# Nanobody substitutions against a helix-turn-helix regulator from Oscillospiraceae

The target is a helix-turn-helix transcriptional regulator from Oscillospiraceae, or possibly one domain of it. The binder is a 113-residue nanobody (VHH).

Target sequence: MAVCYNKLWKLLIDRGLNKTQLCKEANITTNAMARLGRNEDVRVDVLVKICTVLNCTVDDILEIIPESDLQKRGSQG

Starting nanobody: DVQLQASGGGSVQAGGSLRLSCVASQNIDKFVTMGWYRQVPGSQRERVALIFRSTLNYAGSVEGRFTISRDNAKNSIYLQMNNLKPEDSAVYYCRADDRNDYWGQGTQVTVSS

Here is the predicted structure of the unmutated complex.
Amino acid sequence: MAVCYNKLWKLLIDRGLNKTQLCKEANITTNAMARLGRNEDVRVDVLVKICTVLNCTVDDILEIIPESDLQKRGSQG
Amino acid sequence: DVQLQASGGGSVQAGGSLRLSCVASQNIDKFVTMGWYRQVPGSQRERVALIFRSTLNYAGSVEGRFTISRDNAKNSIYLQMNNLKPEDSAVYYCRADDRNDYWGQGTQVTVSS
Repeated sequence: MAVCYNKLWKLLIDRGLNKTQLCKEANITTNAMARLGRNEDVRVDVLVKICTVLNCTVDDILEIIPESDLQKRGSQG
Repeated sequence: DVQLQASGGGSVQAGGSLRLSCVASQNIDKFVTMGWYRQVPGSQRERVALIFRSTLNYAGSVEGRFTISRDNAKNSIYLQMNNLKPEDSAVYYCRADDRNDYWGQGTQVTVSS
């Protein structure tokens, strides 16, 4: 099982937001944002900061899916 | 349950100014984003200007000419549109979102050369 943040990216698009705005308002580092983009682990406090500024829950920004599905959804290369 | 009322549209000559207003039926502090979109017939709505907490964003075509602002006491946001161009002619819509997505009625802006 692996984490996938595709729901977060869709939520940003739906709200007309970009990653730079989210980093600034949530006070998260560009390294943490890059890890989210690669579907890597982040500290739980990063998730809390994001959900706080987006007024949402963790379920709104991530999924836990089989690793085979992550390869299918993730970028190749 | 959330109602948005947009107003302030009209006809102006190129180079003119207009100020749009959007009044919410509820306290606007609860919304994650508020902003303005516009649509010409046959096209999708496009983002014009948006407020997200302390950050603003603008479409590149309006940056430097349009200014979005908010007044929490009046449950309102505004769009000051300066140096208007014919390509700014559209129906302008107010949008707010929290976990739900709310749209106001449009207000027509027409800019003649």

The site comprises the target's helical residues D14, R15, Q21, K24, E25, V53 and L54, together with loop residues G16, L17 and N55 to T57. Numbering is sequential along each chain and follows no antibody scheme. All structures are predictions, and every outcome is computed from them without experimental measurement. Each design is made from, and compared with, the best one so far, called the parent.

## Design 1: L50H and S54W

This pair of CDR2 substitutions is disfavored by the calculation. In the parent, L50 rests against target G16, while S54 hydrogen-bonds to target E25 through both backbone and side chain. The variant has no reliable pose, and the effects of the polar histidine and bulky tryptophan cannot be separated.

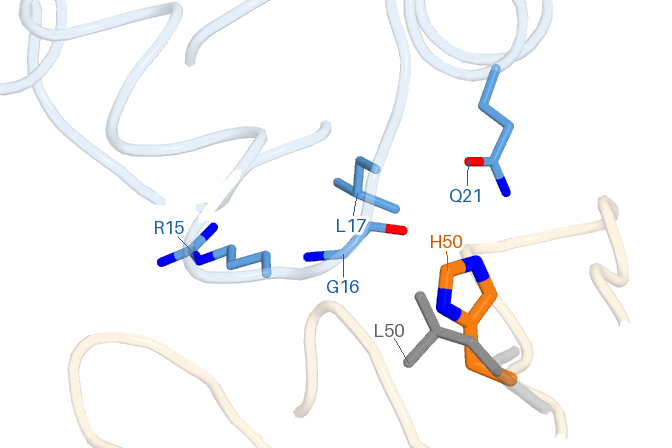
L50H near target R15, G16, L17 and Q21, with the old side chain in gray, the new one in orange and target residues in blue. Only one of the repeated predictions is pictured each time, with dashes for its possible hydrogen bonds; the text follows the consensus of the predictions, so the two can differ.

## Design 2: T33W

Predicted binding is greatly reduced by T33W. The small CDR1 threonine packs against target L17, whereas the tryptophan variant cannot be placed with confidence. An indole ring may need more room than this position offers.

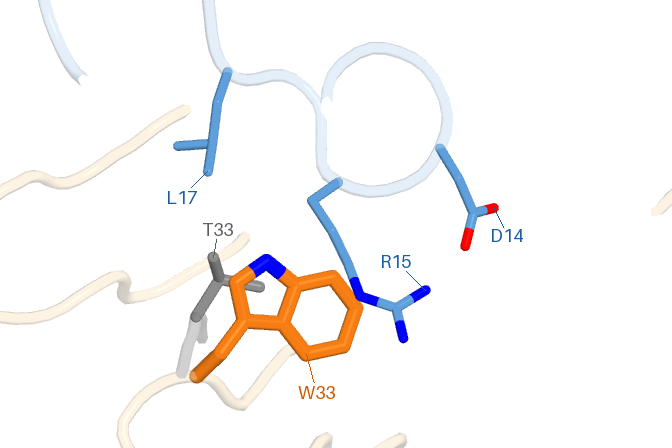
T33W beside target D14, R15 and L17.

## Design 3: T33Y

T33Y is far inferior by the score. Replacing the threonine that meets target L17 again leaves the complex uncertain. Both aromatic substitutions are consistent with limited space here.

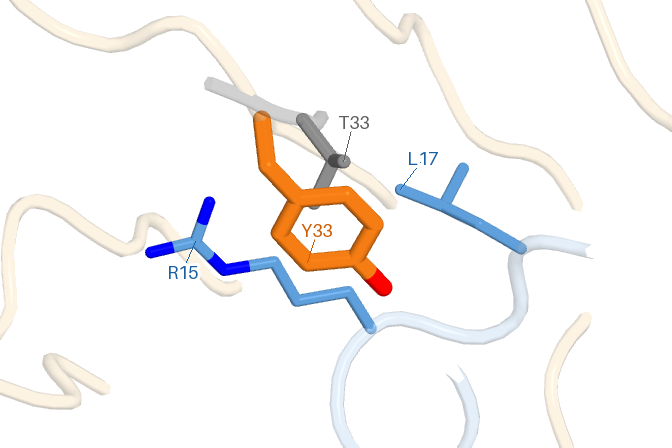
T33Y beside target R15 and L17.

## Design 4: S54N

With S54N, predicted binding is essentially unchanged. Asparagine keeps the backbone hydrogen bond to target E25 but loses the one from the serine hydroxyl, which therefore seems dispensable in this parent.

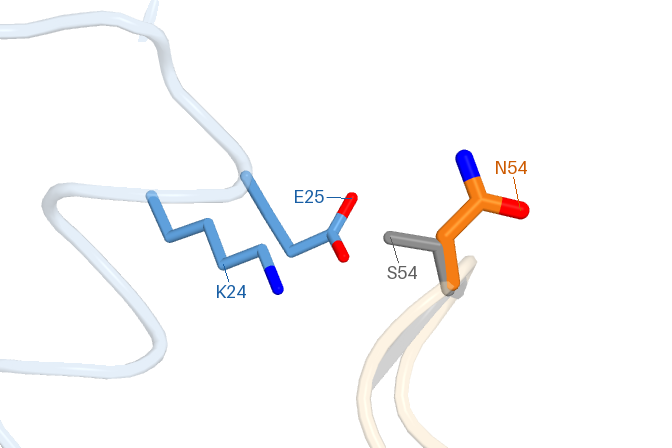
S54N near target K24 and E25.

## Design 5: N100G

The calculation is largely indifferent to N100G. Neither asparagine nor glycine at this CDR3 position makes a persistent contact with the target.

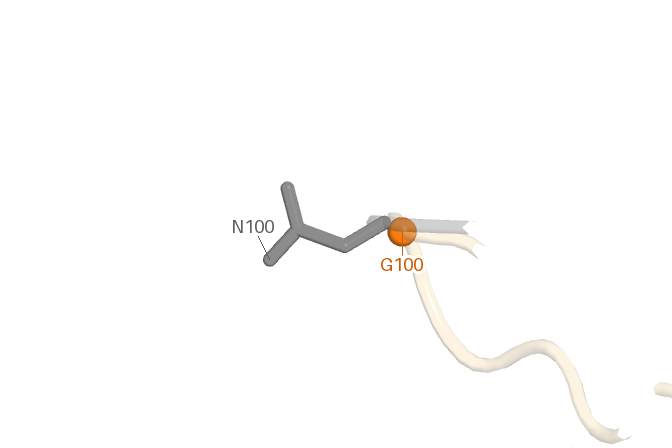
N100G, with no target residue close enough to be drawn.

## Design 6: T55N

T55N is favored by the calculation and becomes the parent. The CDR2 threonine hydrogen-bonds to target Q21, packs against K24 and E25, and bonds to E25 through its backbone. Asparagine instead packs on Q21 and hydrogen-bonds to K24 and E25. Its amide can both accept and donate, which plausibly suits these oppositely charged neighbors.

The gain comes despite losses nearby: F52 leaves target L54, S54 gives up its backbone bond to E25, and N57 stops packing on Q21.

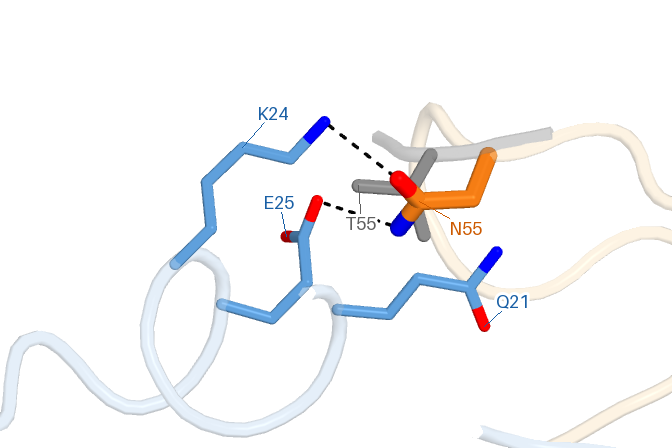
T55N among target Q21, K24 and E25.

## Design 7: R53W and D97E

Together, R53W and D97E sharply reduce predicted binding. In the parent, R53 lies against target E25 and V53, and D97 in CDR3 forms a salt bridge with target R15. No dependable pose emerges for the variant. Removing a positive charge near E25 or lengthening the acid that faces R15 could each be responsible.

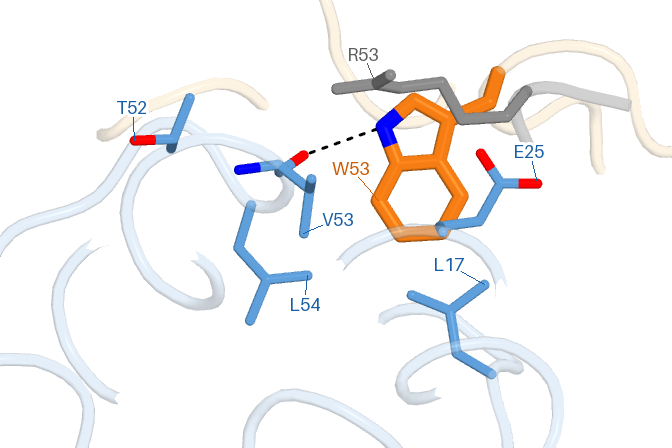
R53W near target L17, E25, T52, V53 and L54.

## Design 8: L50M and D98S

The combination of L50M and D98S is strongly disfavored. Methionine packs on target L17 where leucine met G16, while S98 retains the backbone hydrogen bond to target R15. Binder K30 and R47 gain hydrogen bonds to target N55 and the G16 backbone, respectively, and F52 returns to target L54.

However, binder N55 loses its bonds to target K24 and E25, and N57 loses its bond to Q21. This loosening of CDR2 from the helix may outweigh the gains.

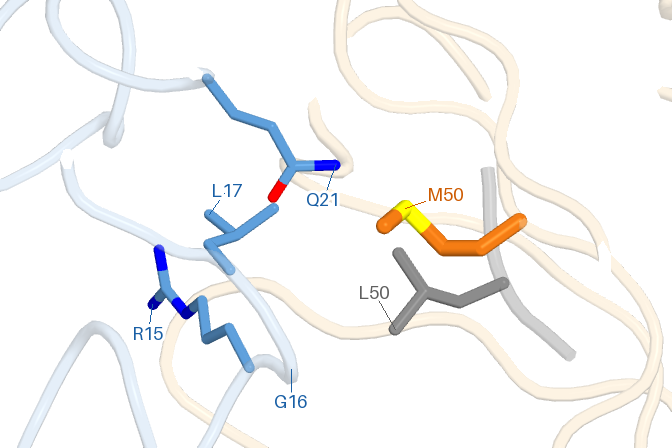
L50M near target R15, G16, L17 and Q21.

## Design 9: L50I, F52R, S54R and D97N

This design ranks far below the parent by the score. Its pose is unresolved, so only the old contacts offer clues. F52R puts a charge in place of a ring that covers target L17, Q21, E25 and V53, and D97N neutralizes the partner of target R15. Both are plausible liabilities, but neither is separated from the changes beside target G16 (L50I) and E25 (S54R).

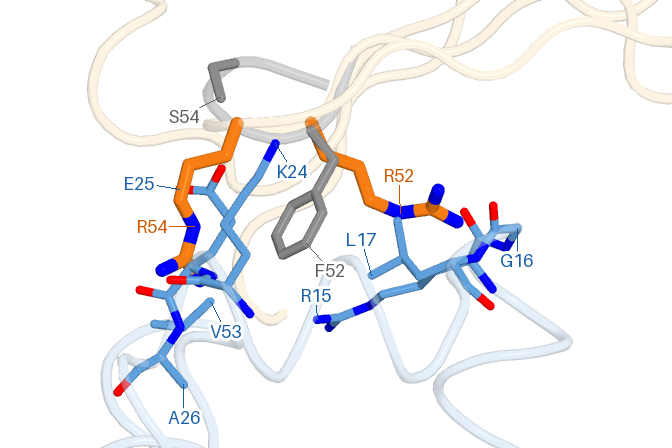
F52R and S54R laid onto the parent's pose, near target R15, G16, L17, K24, E25, A26 and V53.

## Design 10: V32Y, F52S, R53M and S54K

Predicted binding falls steeply with these substitutions, and no convincing complex is obtained. Tyrosine enlarges the valine that sits against target R15, L54 and N55, and serine removes the F52 ring. R53M and S54K alter the side chains next to target E25. Crowding in one place and lost packing in another are possible causes.

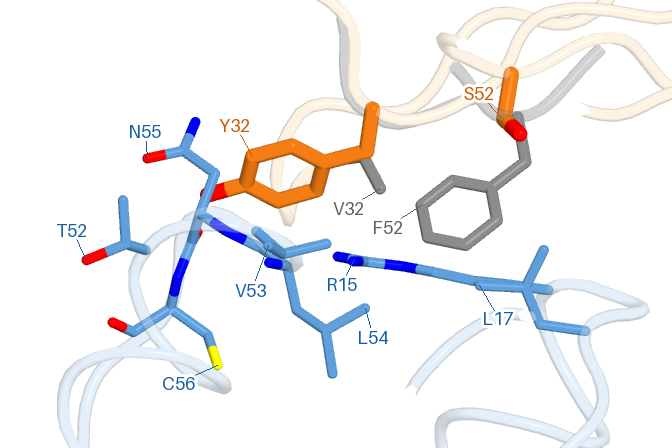
V32Y and F52S laid onto the parent's pose, near target R15, L17, T52, V53, L54, N55 and C56.

## Design 11: D101S

The calculation strongly disfavors D101S. This CDR3 aspartate has no lasting contact with the target, yet the variant lacks a trustworthy pose. The contacts do not explain the result.

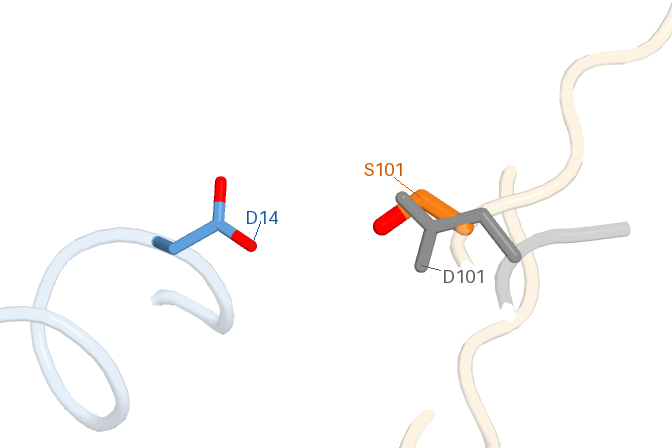
D101S with target D14.

## Design 12: S54A and N55Y

S54A with N55Y is inferior by the score. Alanine loses the serine's hydrogen bond to target E25. Tyrosine packs on target Q21 and E25 but lacks the asparagine's bonds to K24 and E25. Binder R53 gains a salt bridge with E25, which apparently does not make up for the lost hydrogen bonds.

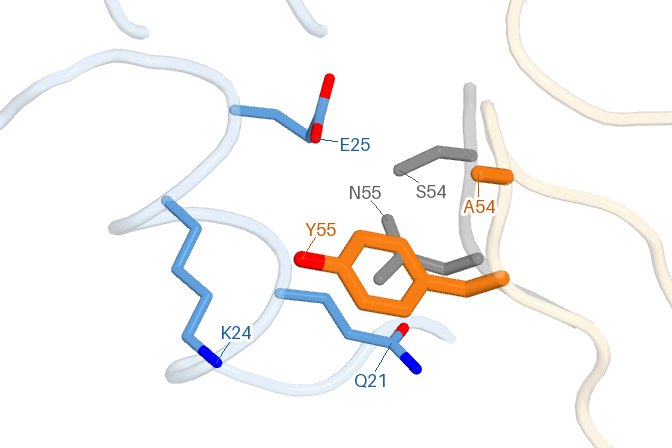
N55Y and S54A near target Q21, K24 and E25.

## Design 13: F52W, N55T, N57G and R95N

Predicted binding is much reduced for this set, which yields no credible pose. F52W enlarges the central ring, N55T reverses the earlier favored substitution, and N57G removes a side chain that bonds to target Q21 and the G16 backbone. R95 only grazes target D14 and R15 in the parent. No single change can be blamed.

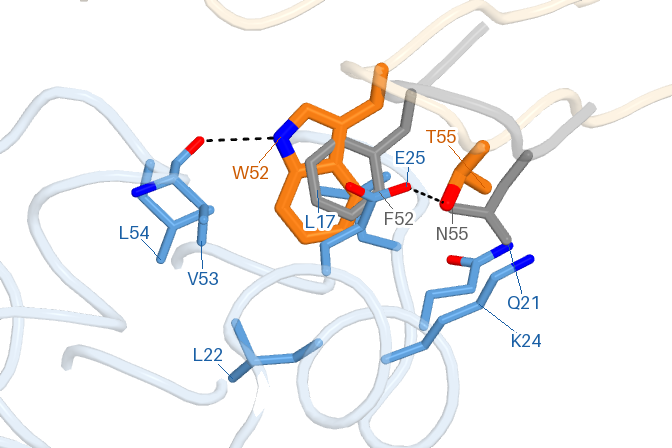
F52W and N55T near target L17, Q21, L22, K24, E25, V53 and L54.

## Design 14: V32G

V32G is heavily disfavored by the calculation. Valine packs against target R15, L54 and N55, whereas glycine leaves the binding mode uncertain. Loss of that nonpolar contact is a likely cause, and added flexibility in CDR1 may contribute.

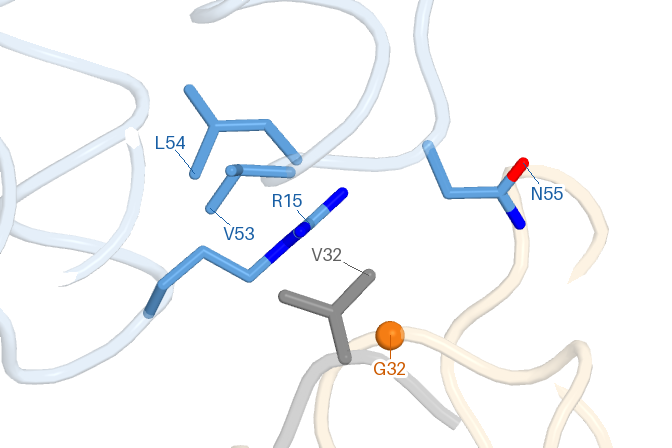
V32G near target R15, V53, L54 and N55.

## Design 15: F52D, N55E, R95Y and D97V

By the score, this variant is markedly inferior. F52D and N55E introduce acids near target E25, D97V removes the acid paired with target R15, and R95Y replaces a marginal contact. Charge repulsion and lost packing are reasonable suspects, but there is no reliable pose in which to check them.

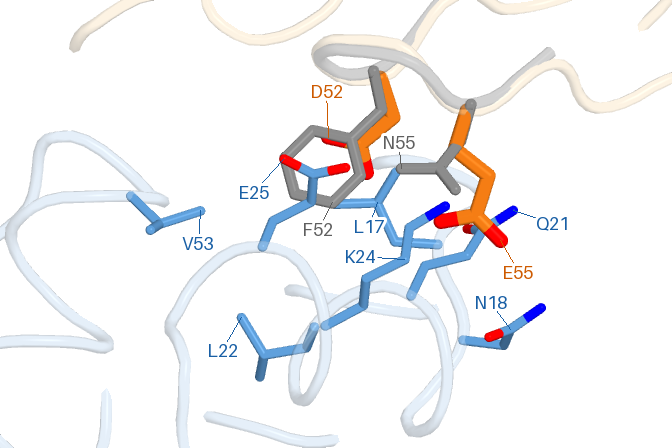
F52D and N55E laid onto the parent's pose, near target L17, N18, Q21, L22, K24, E25 and V53.

## Design 16: R95K and D98S

R95K with D98S improves predicted binding, and both are carried forward. K95 brushes target D14, where arginine brushed D14 and R15. S98 preserves the backbone hydrogen bond to R15. These small differences do not account for the gain. The presence of D98S here does suggest that the decline in design 8 involves L50M.

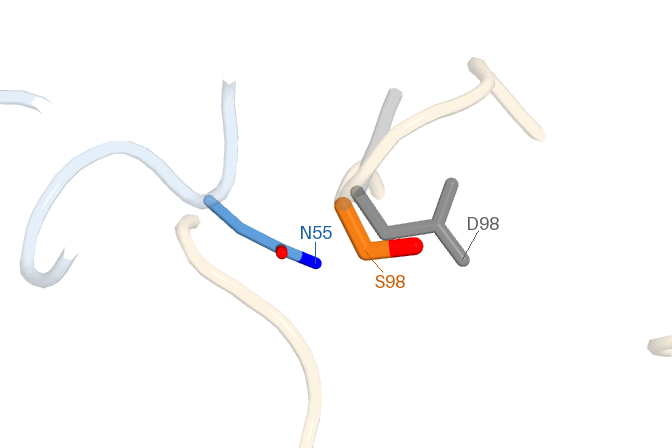
D98S beside target N55.

## Design 17: L50V, S54K, N55Y and D101S

The calculation favors this combination, which becomes the parent. V50 and K54 retain only slight contact near target G16 and E25, respectively, and S101 remains out of steady contact. Y55 gives up the bond to target K24, but packs on Q21 and E25 and hydrogen-bonds to E25.

Elsewhere, R53 forms a salt bridge with E25, framework Y37 and CDR3 K95 bond to the target D14 backbone, and V32 leaves target N55. Anchoring at both D14 and E25 may explain the gain, though no substitution earns individual credit. N55Y and D101S both appear in disfavored designs, so their effects seem to depend on context.

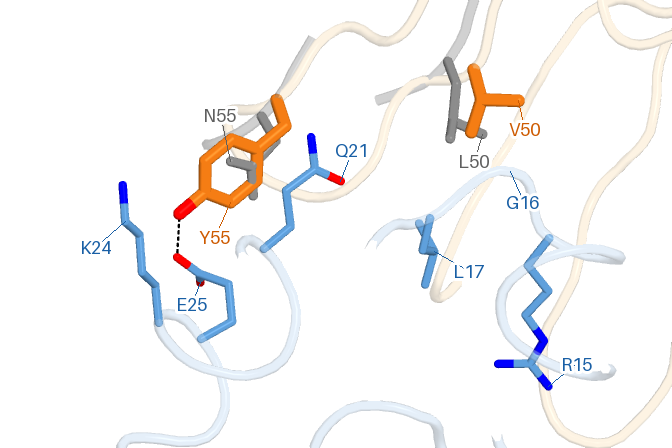
N55Y and L50V near target R15, G16, L17, Q21, K24 and E25.

## Design 18: Y55S

Y55S causes a large drop in predicted binding. Serine hydrogen-bonds to target Q21 and contacts E25 through packing and a backbone bond, but lacks the tyrosine's packing on Q21 and side-chain bond to E25.

Contacts resembling those of the starting design return: F52 with target L54, the K54 backbone with E25, and N57 with Q21. Meanwhile, Y37 loses its bond to target D14 and S98 its bond to target N55. A short side chain here may let the whole nanobody settle differently.

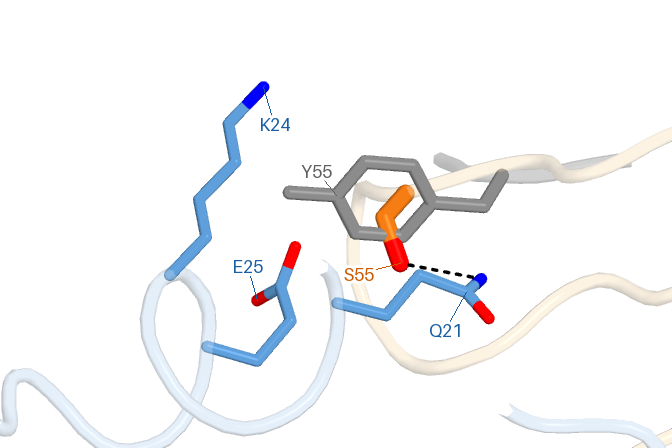
Y55S among target Q21, K24 and E25.

## Design 19: D29S

D29S is about level with the parent by the score and is not retained. Neither side chain at this CDR1 position engages the target steadily.

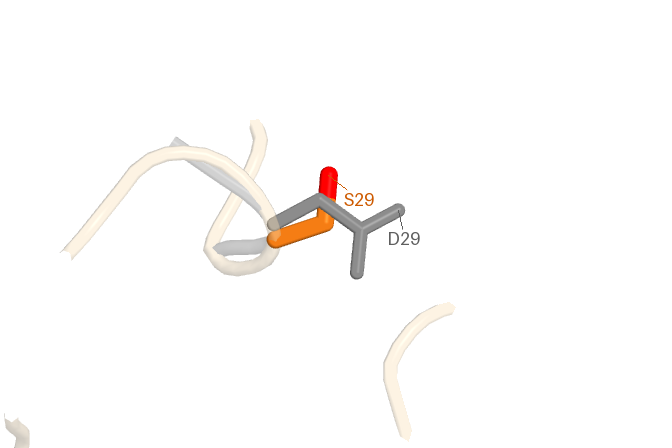
D29S, with no target residue close enough to be drawn.

## Final design

Design 17 is the best overall. It is far superior to the start by the score and has a confidently predicted interface. Relative to the start, it carries L50V, S54K, T55Y, R95K, D98S and D101S.

Final nanobody: DVQLQASGGGSVQAGGSLRLSCVASQNIDKFVTMGWYRQVPGSQRERVAVIFRKYLNYAGSVEGRFTISRDNAKNSIYLQMNNLKPEDSAVYYCKADSRNSYWGQGTQVTVSS

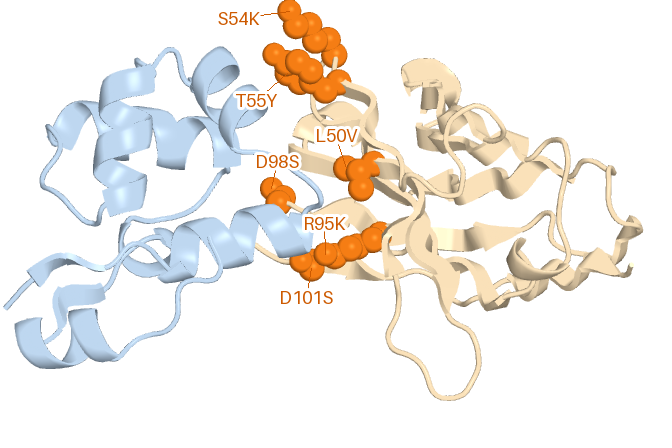
The final complex, with the target in pale blue, the binder in pale orange and side chains that differ from the start as orange spheres.

## What the target wants from a binder

The predictions favor a nonpolar center, with binder F52 against target L17, Q21, E25 and V53, and compact V32 and T33 against target L54 and L17. Beside it, they favor a positive R53 paired with target E25 and an N57 amide bonded to target Q21 and the G16 backbone. Binder position 55 does best when its side chain both packs on Q21 and hydrogen-bonds to E25, as asparagine does and tyrosine can in a suitable background.

Around the target's D14 to G16 stretch, the favored arrangement has Y37 and K95 donating hydrogen bonds to the D14 backbone, D97 lying against R15, and R47 against G16. S98 bonds to target R15 through its backbone and also to target N55.

The calculations argue against aromatics at binder position 33, glycine at 32, and serine in place of Y55. Every design that replaces F52, R53 or D97 is also strongly disfavored, although always with other substitutions present. Binder positions 29 and 100 tolerate the changes tried, but D101S shows that even a residue without steady contacts needs checking in each background.